# Side-chain changes in a nanobody against a thermonuclease family protein

The target was a thermonuclease family protein from a Gammaproteobacteria bacterium.

Target sequence: MCTVAGHLPGRVVRVLDGDRIVIDQRGVQTQVALAGIDAPELNQPWGQTAAAELYRTLGGAFVVVETATGNRNGVYGRIVFESRDIALDLLRLGLAWSTEPRDPGDARPHPYNVAEESARAARRGLWSDPTPIPPWEWRRHGPDAAD

Starting nanobody, numbered sequentially along the chain: QVQLVESGGGLVQAGGSLRLSCAASGRTLGLVTRGWFRQAPGKEREIVGAINWFNGNTYYADSVRGRVTISRDYAQNTVYLQMNSLKPEDTAVYYCAAKNSFEYDLPTEPEDYDYWGQGTQVTVSS

Modelled complex:
Amino acid sequence: MCTVAGHLPGRVVRVLDGDRIVIDQRGVQTQVALAGIDAPELNQPWGQTAAAELYRTLGGAFVVVETATGNRNGVYGRIVFESRDIALDLLRLGLAWSTEPRDPGDARPHPYNVAEESARAARRGLWSDPTPIPPWEWRRHGPDAAD
Amino acid sequence: QVQLVESGGGLVQAGGSLRLSCAASGRTLGLVTRGWFRQAPGKEREIVGAINWFNGNTYYADSVRGRVTISRDYAQNTVYLQMNSLKPEDTAVYYCAAKNSFEYDLPTEPEDYDYWGQGTQVTVSS
């Protein structure tokens, strides 16, 4: 059963890429990944743009992350900031892929899947490329990420 | 590849003013923190100030506070250091620096910065 298991407050002190941030609460830093999306890697086309947009929105902001059950190191969560679901906004801009399950029989698809389809139809962001490579494929076959 | 190029250094009389420029080129989107450092003869490199490229927050070292201003020009991808009321002790090589990280806080130590310009000499005569 996947429900919101907790709330993790903190100030966003760093953006790692388009779907991962670091929050600080009283000196304890926690890495948080935005649940339900996968953004391009920093070394991938659109990766810097996605990270910059996330930073523009959340850098320095105080947030409360809605975390899911089963969290270990590397928290997954949802962030609503100024009444906006941040992951949803990234999807609408064409700066991330939805990772929510697609059920062909479901008459009401997940809002993240709807937002991605809207960005695809409008050719926003990464959808302006004719053959965009998903981040999970980039991680398998992309350039060595050693810095 | 990132390049930082300083300009605007030179000789100026005490009490005068000078504006330094630092133009950035290459993959600069992640250069959130940009800063100015200086190194006088026989001294260690020290921060003059820094700016957050995205939100404009600034930091100034106590030795220059009230006499310098850091500003930015998005179109030219350039940060400026305006120095007023210059003193002979401001004589130094001035360096532009940047950190390739989407961080909120402005680091003040040279080892925190990833990219450096070649430096420009500022000489303040008495």

All structures and binding outcomes below were predicted by computer, not measured in the lab.

## Candidate 1

Mutant N52→Y + F102→H had greatly diminished predicted binding, so the starting design remained the parent, the best design so far. In the parent, N52 in CDR2 hydrogen-bonded to target Y55, while F102 in CDR3 lay against target V15, A51, A52 and Y55. The mutant could not be placed reliably. Either a bulky ring at 52 or a polar one in that greasy patch may have been responsible.

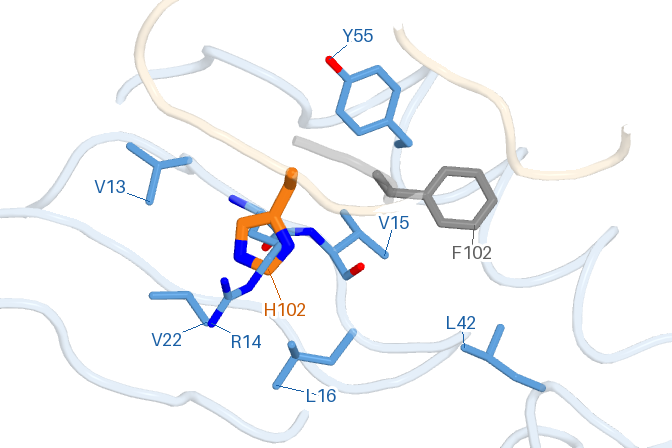
F102→H overlaid on the parent's pose near target V15, L42 and Y55, with the old side chain gray, the new one orange and target residues blue. Each close-up shows one of several predicted models, with close polar atoms joined by dashes; the text goes by what most predictions agree on, which may be fewer bonds.

## Candidate 2

Against the parent, the N52→V + F54→K variant lost heavily on predicted affinity, and its position on the target was uncertain. Valine could not supply the side-chain hydrogen bond to target Y55. Lysine put a flexible, charged chain where F54, also in CDR2, had covered target A52 and Y55. Either loss could have mattered.

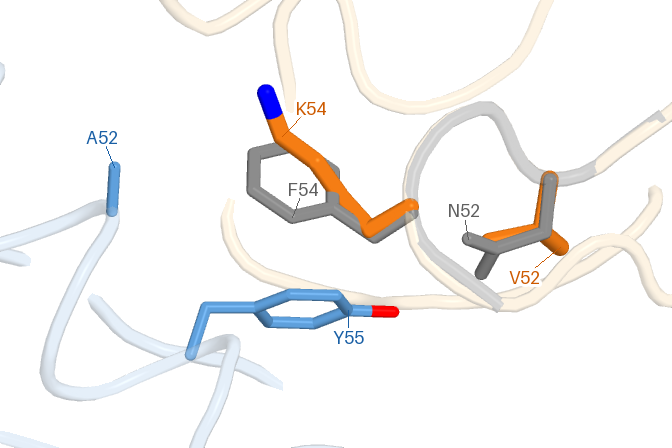
N52→V + F54→K overlaid on the parent's pose beside target A52 and Y55.

## Candidate 3

With F102→Y + Y104→L introduced, predicted affinity held about steady, and the parent was kept. Y102 retained the old contacts and added hydrogen bonds to target Q48, including its backbone. In CDR3, L104 preserved the backbone pairing and packing with target V13 and still touched G60, but traded target G59 for Y55. Binder F54 lost contact with target A52. Gains and losses may have cancelled.

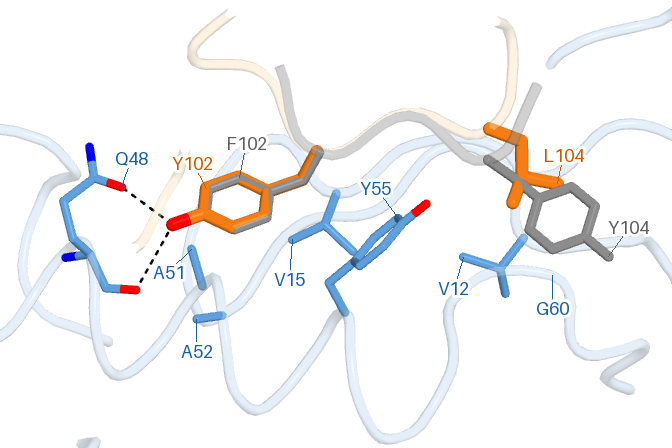
F102→Y + Y104→L among target V15, Q48, Y55 and G60.

## Candidate 4

Swapping in F54→Y + Y104→H left a much weaker predicted binder, with no dependable model of the complex. The first change merely added a hydroxyl to the ring over target A52 and Y55. The second put a smaller, polar ring against target V13, G59 and G60. Histidine seemed the likelier culprit, though the pair did not separate the two.

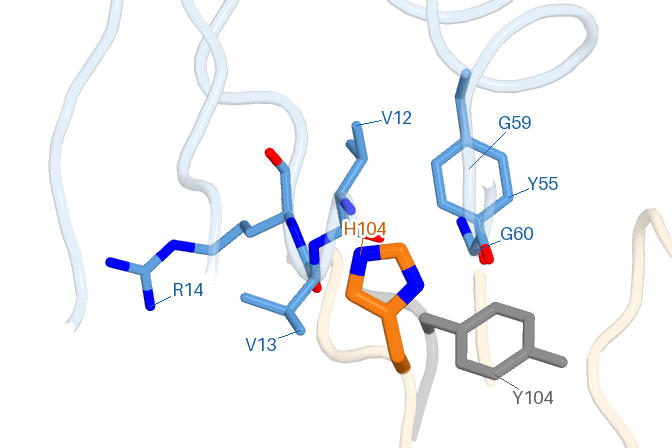
Y104→H overlaid on the parent's pose near target V13, G59 and G60.

## Candidate 5

Mutant N100→D + Y104→F showed sharply diminished binding in the prediction and no settled placement. N100 in CDR3 had made no consistent target contact, and phenylalanine kept the ring at 104, so the contacts offered little explanation. The new charge might have disturbed the loop, or the missing hydroxyl might have mattered.

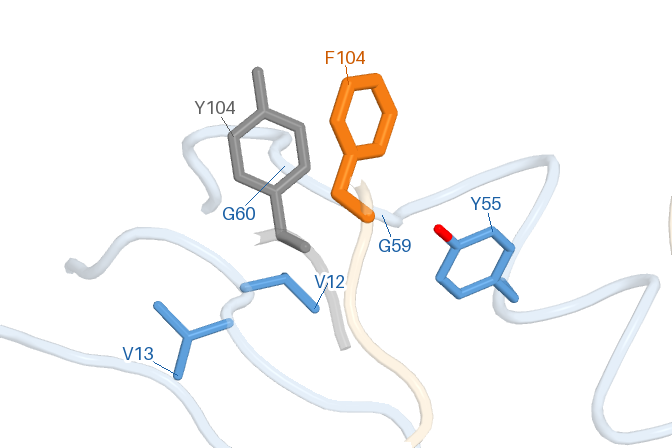
Y104→F near target V13, G59 and G60.

## Candidate 6

Against the parent, the L29→I + Y104→Q variant lost badly on computed affinity and could not be positioned with confidence. L29 in CDR1 had rested on Q48, T49 and A52 of the target helix, where isoleucine's earlier branching might have fitted poorly. Glutamine at 104 offered less nonpolar surface to target V13. Neither effect was isolated.

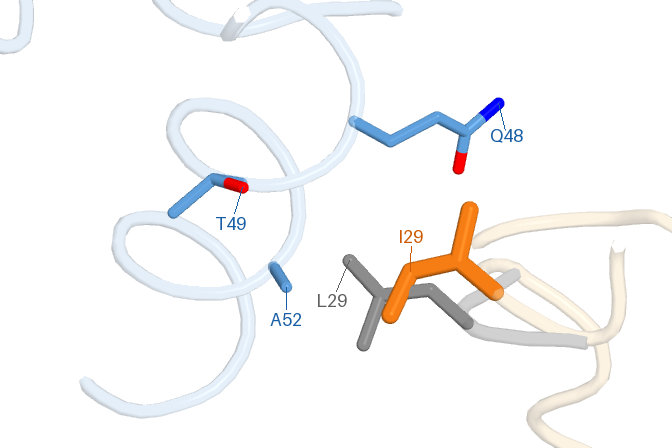
L29→I overlaid on the parent's pose beside target Q48, T49 and A52.

## Candidate 7

With F54→Y + F102→Y introduced, modelled affinity was essentially unchanged, and neither change was carried forward. Both rings kept their packing, and Y102 again hydrogen-bonded to target Q48. Tyrosine thus appeared tolerated at both sites, which pointed toward histidine as the problem in candidate 4. The extra bonds brought no evident gain, perhaps because they only replaced bonds to water.

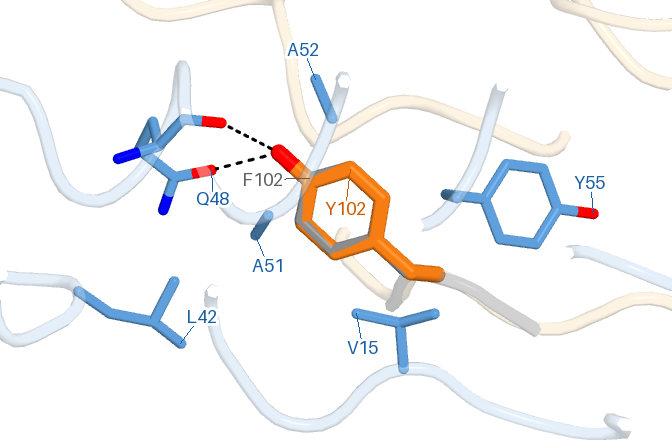
F102→Y among target V15, Q48, A51, A52 and Y55.

## Candidate 8

Swapping in F102→L alone made the nanobody a far weaker predicted binder, without a trustworthy pose. F102 had spanned V15 on the target strand and A51, A52 and Y55 on the helix, while its backbone hydrogen-bonded to that of V15. Leucine was hydrophobic too, so the size and flat face of the ring probably mattered.

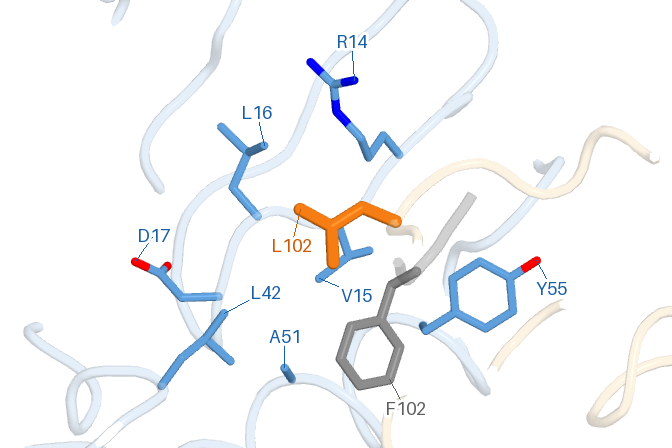
F102→L overlaid on the parent's pose near target V15, A51 and Y55.

## Candidate 9

Mutant V32→I + E103→G had severely diminished predicted binding, and its placement was unresolved. V32 in CDR1 had touched target Y55, where a larger side chain risked crowding. E103 in CDR3 had lain along target R14 and formed a salt bridge with it. Glycine removed both interactions and may have loosened the backbone that hydrogen-bonded to target Y55.

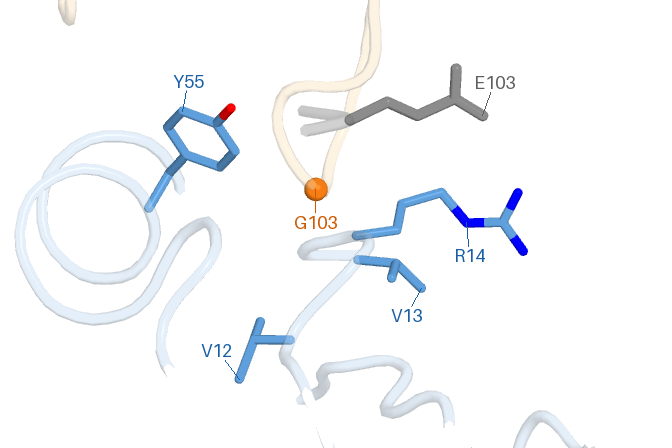
E103→G overlaid on the parent's pose near target R14 and Y55.

## Candidate 10

Against the parent, the F54→Y + S101→G variant won on predicted affinity and became the new parent. Y54 still covered target A52 and Y55 and now reached R56. S101 in CDR3 had only grazed target R14, and glycine made no lasting contact. Binder L29 lost its contact with target A52. The longer reach of Y54 or added backbone freedom just before F102 could have helped, but neither change was tested alone.

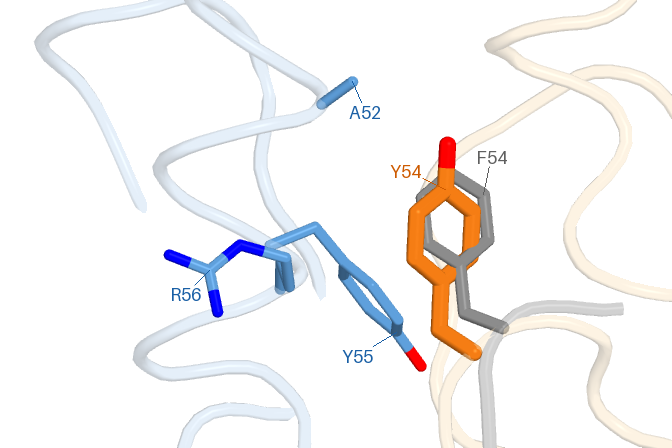
F54→Y beside target A52, Y55 and R56.

## Candidate 11

With V32→T + Y54→F introduced, computed affinity fell steeply, and the parent stood. T32 still touched target Y55, but placed a polar group by its ring. F54 kept only target Y55, losing A52 and R56, while binder L29 regained target A52. Reduced coverage of the helix and the polarity of threonine were both plausible causes.

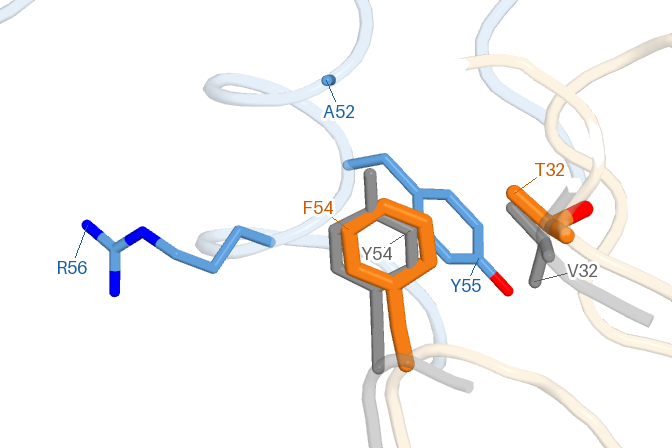
V32→T + Y54→F near target A52, Y55 and R56.

## Candidate 12

Swapping in V32→I by itself gave a much weaker predicted binder that could not be placed reliably. One extra methylene was enough, suggesting little spare room where valine met target Y55. This change might also have accounted for candidate 9, leaving the cost of E103→G unknown.

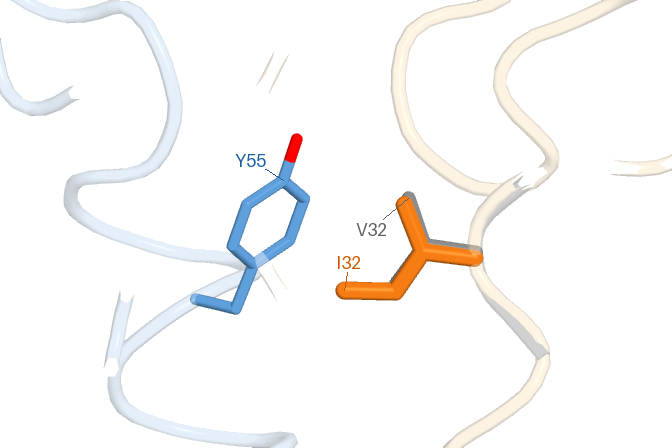
V32→I overlaid on the parent's pose beside target Y55.

## Candidate 13

Mutant Y54→Q showed greatly diminished modelled binding and no well-defined complex. Glutamine could form hydrogen bonds but lacked the broad ring that had covered target A52, Y55 and R56. Together with the lysine in candidate 2, this suggested that flexible, polar chains were poor substitutes for an aromatic residue here.

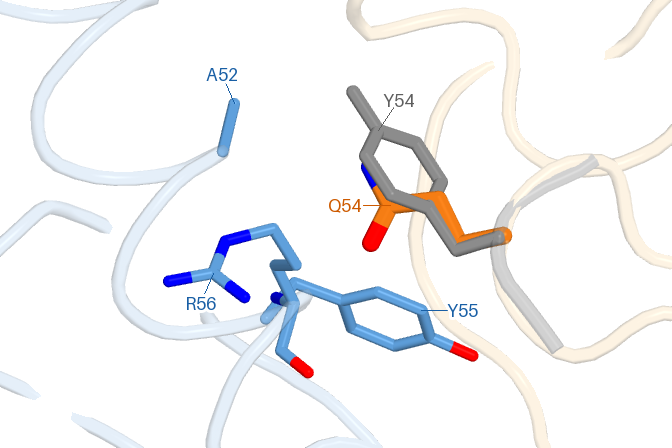
Y54→Q overlaid on the parent's pose near target A52, Y55 and R56.

## Candidate 14

Against the parent, the Y104→W variant lost by a wide margin on predicted affinity, and its pose was uncertain. In this parent, Y104 lay against target R11, V13 and G60, with its backbone hydrogen-bonded to that of V13. The larger indole may not have fitted without disrupting that pairing. Since leucine had been accommodated in candidate 3, fit seemed more important than aromaticity.

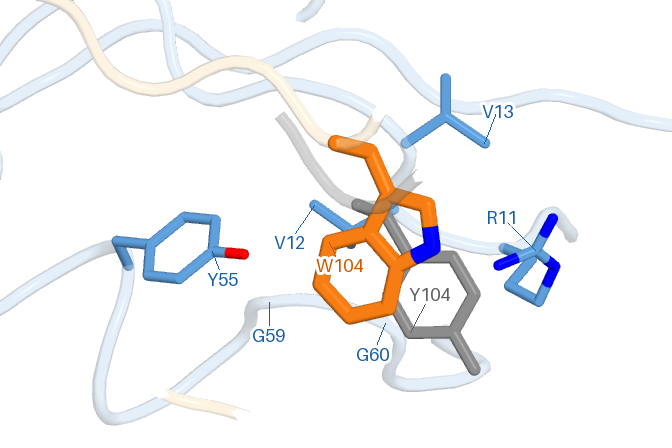
Y104→W near target R11, V13 and G60.

## Candidate 15

With N52→E introduced, predicted affinity fell, and the parent was retained. The nanobody adopted a different pose, in which E52 formed a salt bridge with target R124 in place of the hydrogen bond to Y55. The longer, charged side chain probably suited the original site poorly, and the new ion pair did not appear to compensate.

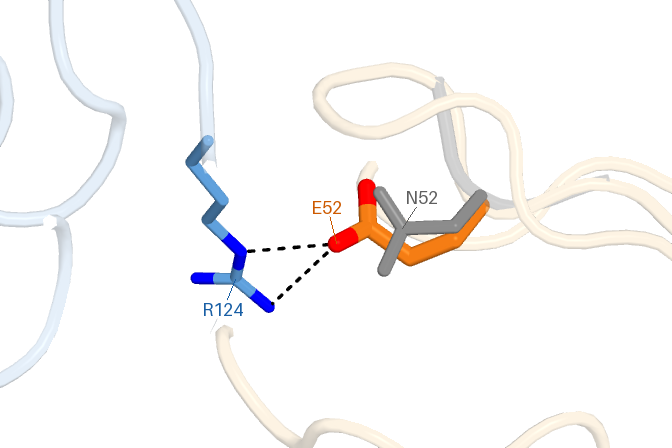
N52→E near target R124, with the parent laid onto the new pose.

## Candidate 16

Swapping in F102→Q left a far weaker binder in the prediction, with no credible placement. A polar amide replaced the ring nestled among target V15, A51, A52 and Y55. Only phenylalanine and tyrosine had maintained predicted binding here, consistent with a need for a large, mostly nonpolar ring.

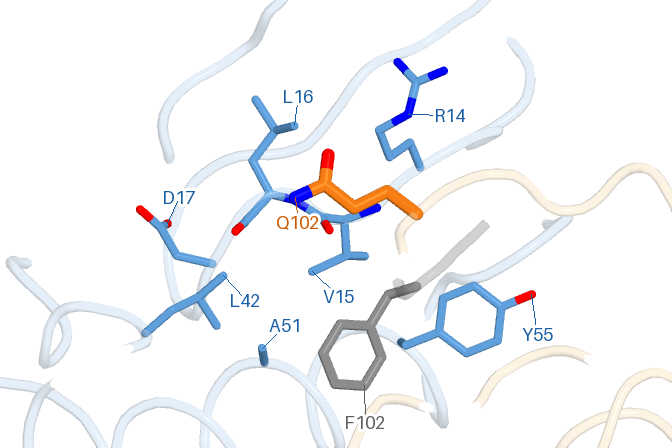
F102→Q overlaid on the parent's pose near target V15, A51 and Y55.

## Candidate 17

Mutant E103→W had enhanced predicted binding and became the parent. Tryptophan gave up the salt bridge to target R14 but still lay against that residue and kept the backbone hydrogen bond to target Y55. An indole can cover an arginine's aliphatic stem and engage its charge through a cation–π interaction, which may have been worth more than the ion pair.

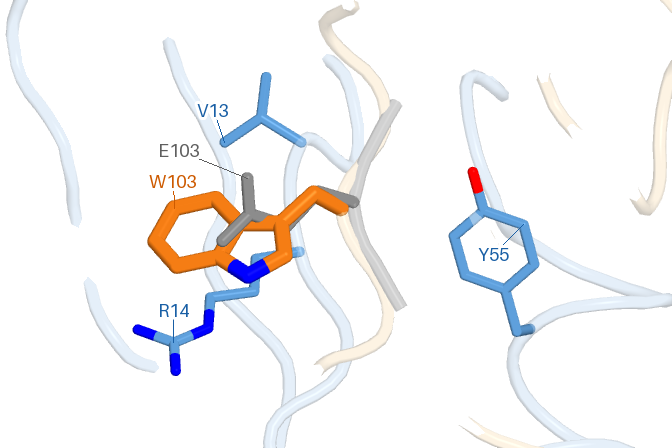
E103→W near target V13, R14 and Y55.

## Candidate 18

Against the parent, the N52→F variant lost heavily on computed affinity and could not be located confidently on the target. Phenylalanine added bulk and removed the hydrogen bond to target Y55. Tyrosine, valine and glutamate at 52 had also appeared only in poorer candidates, suggesting that asparagine's small, neutral, polar side chain suited the site.

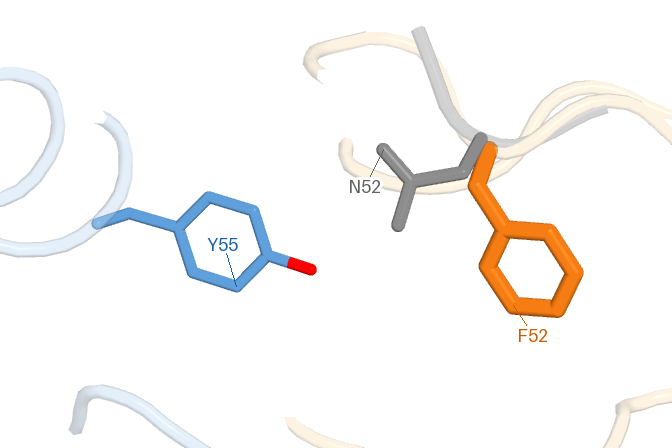
N52→F overlaid on the parent's pose beside target Y55.

## The best design

Candidate 17 was the best overall, carrying F54→Y + S101→G + E103→W. Its predicted binding was far better than that of the starting design, and its interface was modelled with confidence.

Final sequence: QVQLVESGGGLVQAGGSLRLSCAASGRTLGLVTRGWFRQAPGKEREIVGAINWYNGNTYYADSVRGRVTISRDYAQNTVYLQMNSLKPEDTAVYYCAAKNGFWYDLPTEPEDYDYWGQGTQVTVSS

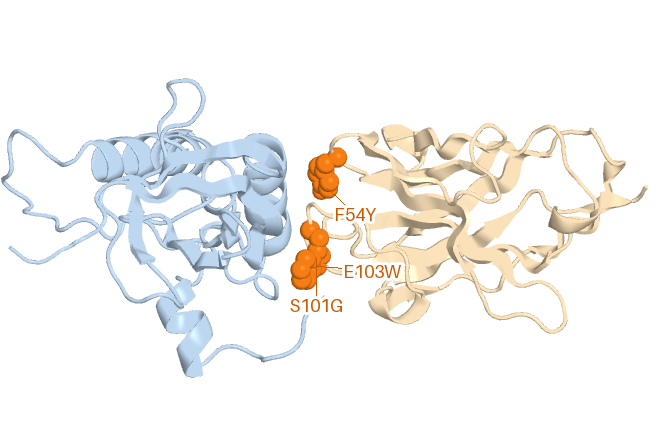
The final complex, with the target pale blue, the binder pale orange and side chains that differ from the start as orange spheres.

## What the predictions favored

The predictions favored a CDR3 whose backbone paired with the target strand, binder 102 with V15 and binder 104 with V13. Position 102 called for phenylalanine or tyrosine between target V15 and the helix. At 103, tryptophan was preferred to glutamate against target R14. Tyrosine suited 104 over target V13 and G60, with leucine tolerated alongside Y102. Glycine at 101 was favored only in combination with Y54.

Target Y55 was the hub, engaged by all three binder loops. The preferred neighbors were a compact valine at 32, a hydrogen-bonding asparagine at 52 and an aromatic ring at 54, which also covered target A52. The contact between Y54 and target R56 was absent from the final model, so it seemed dispensable. Farther along the helix, binder L29 rested on target Q48 and T49, and the backbone of binder G30 hydrogen-bonded to Q48.

The predictions argued against extra bulk at binder 32, 52 or 104, a negative charge at 52, glutamine at 54 or 102, and leucine at 102. Close-fitting side chains around the backbone pairing appeared to count for more than additional hydrogen bonds or salt bridges.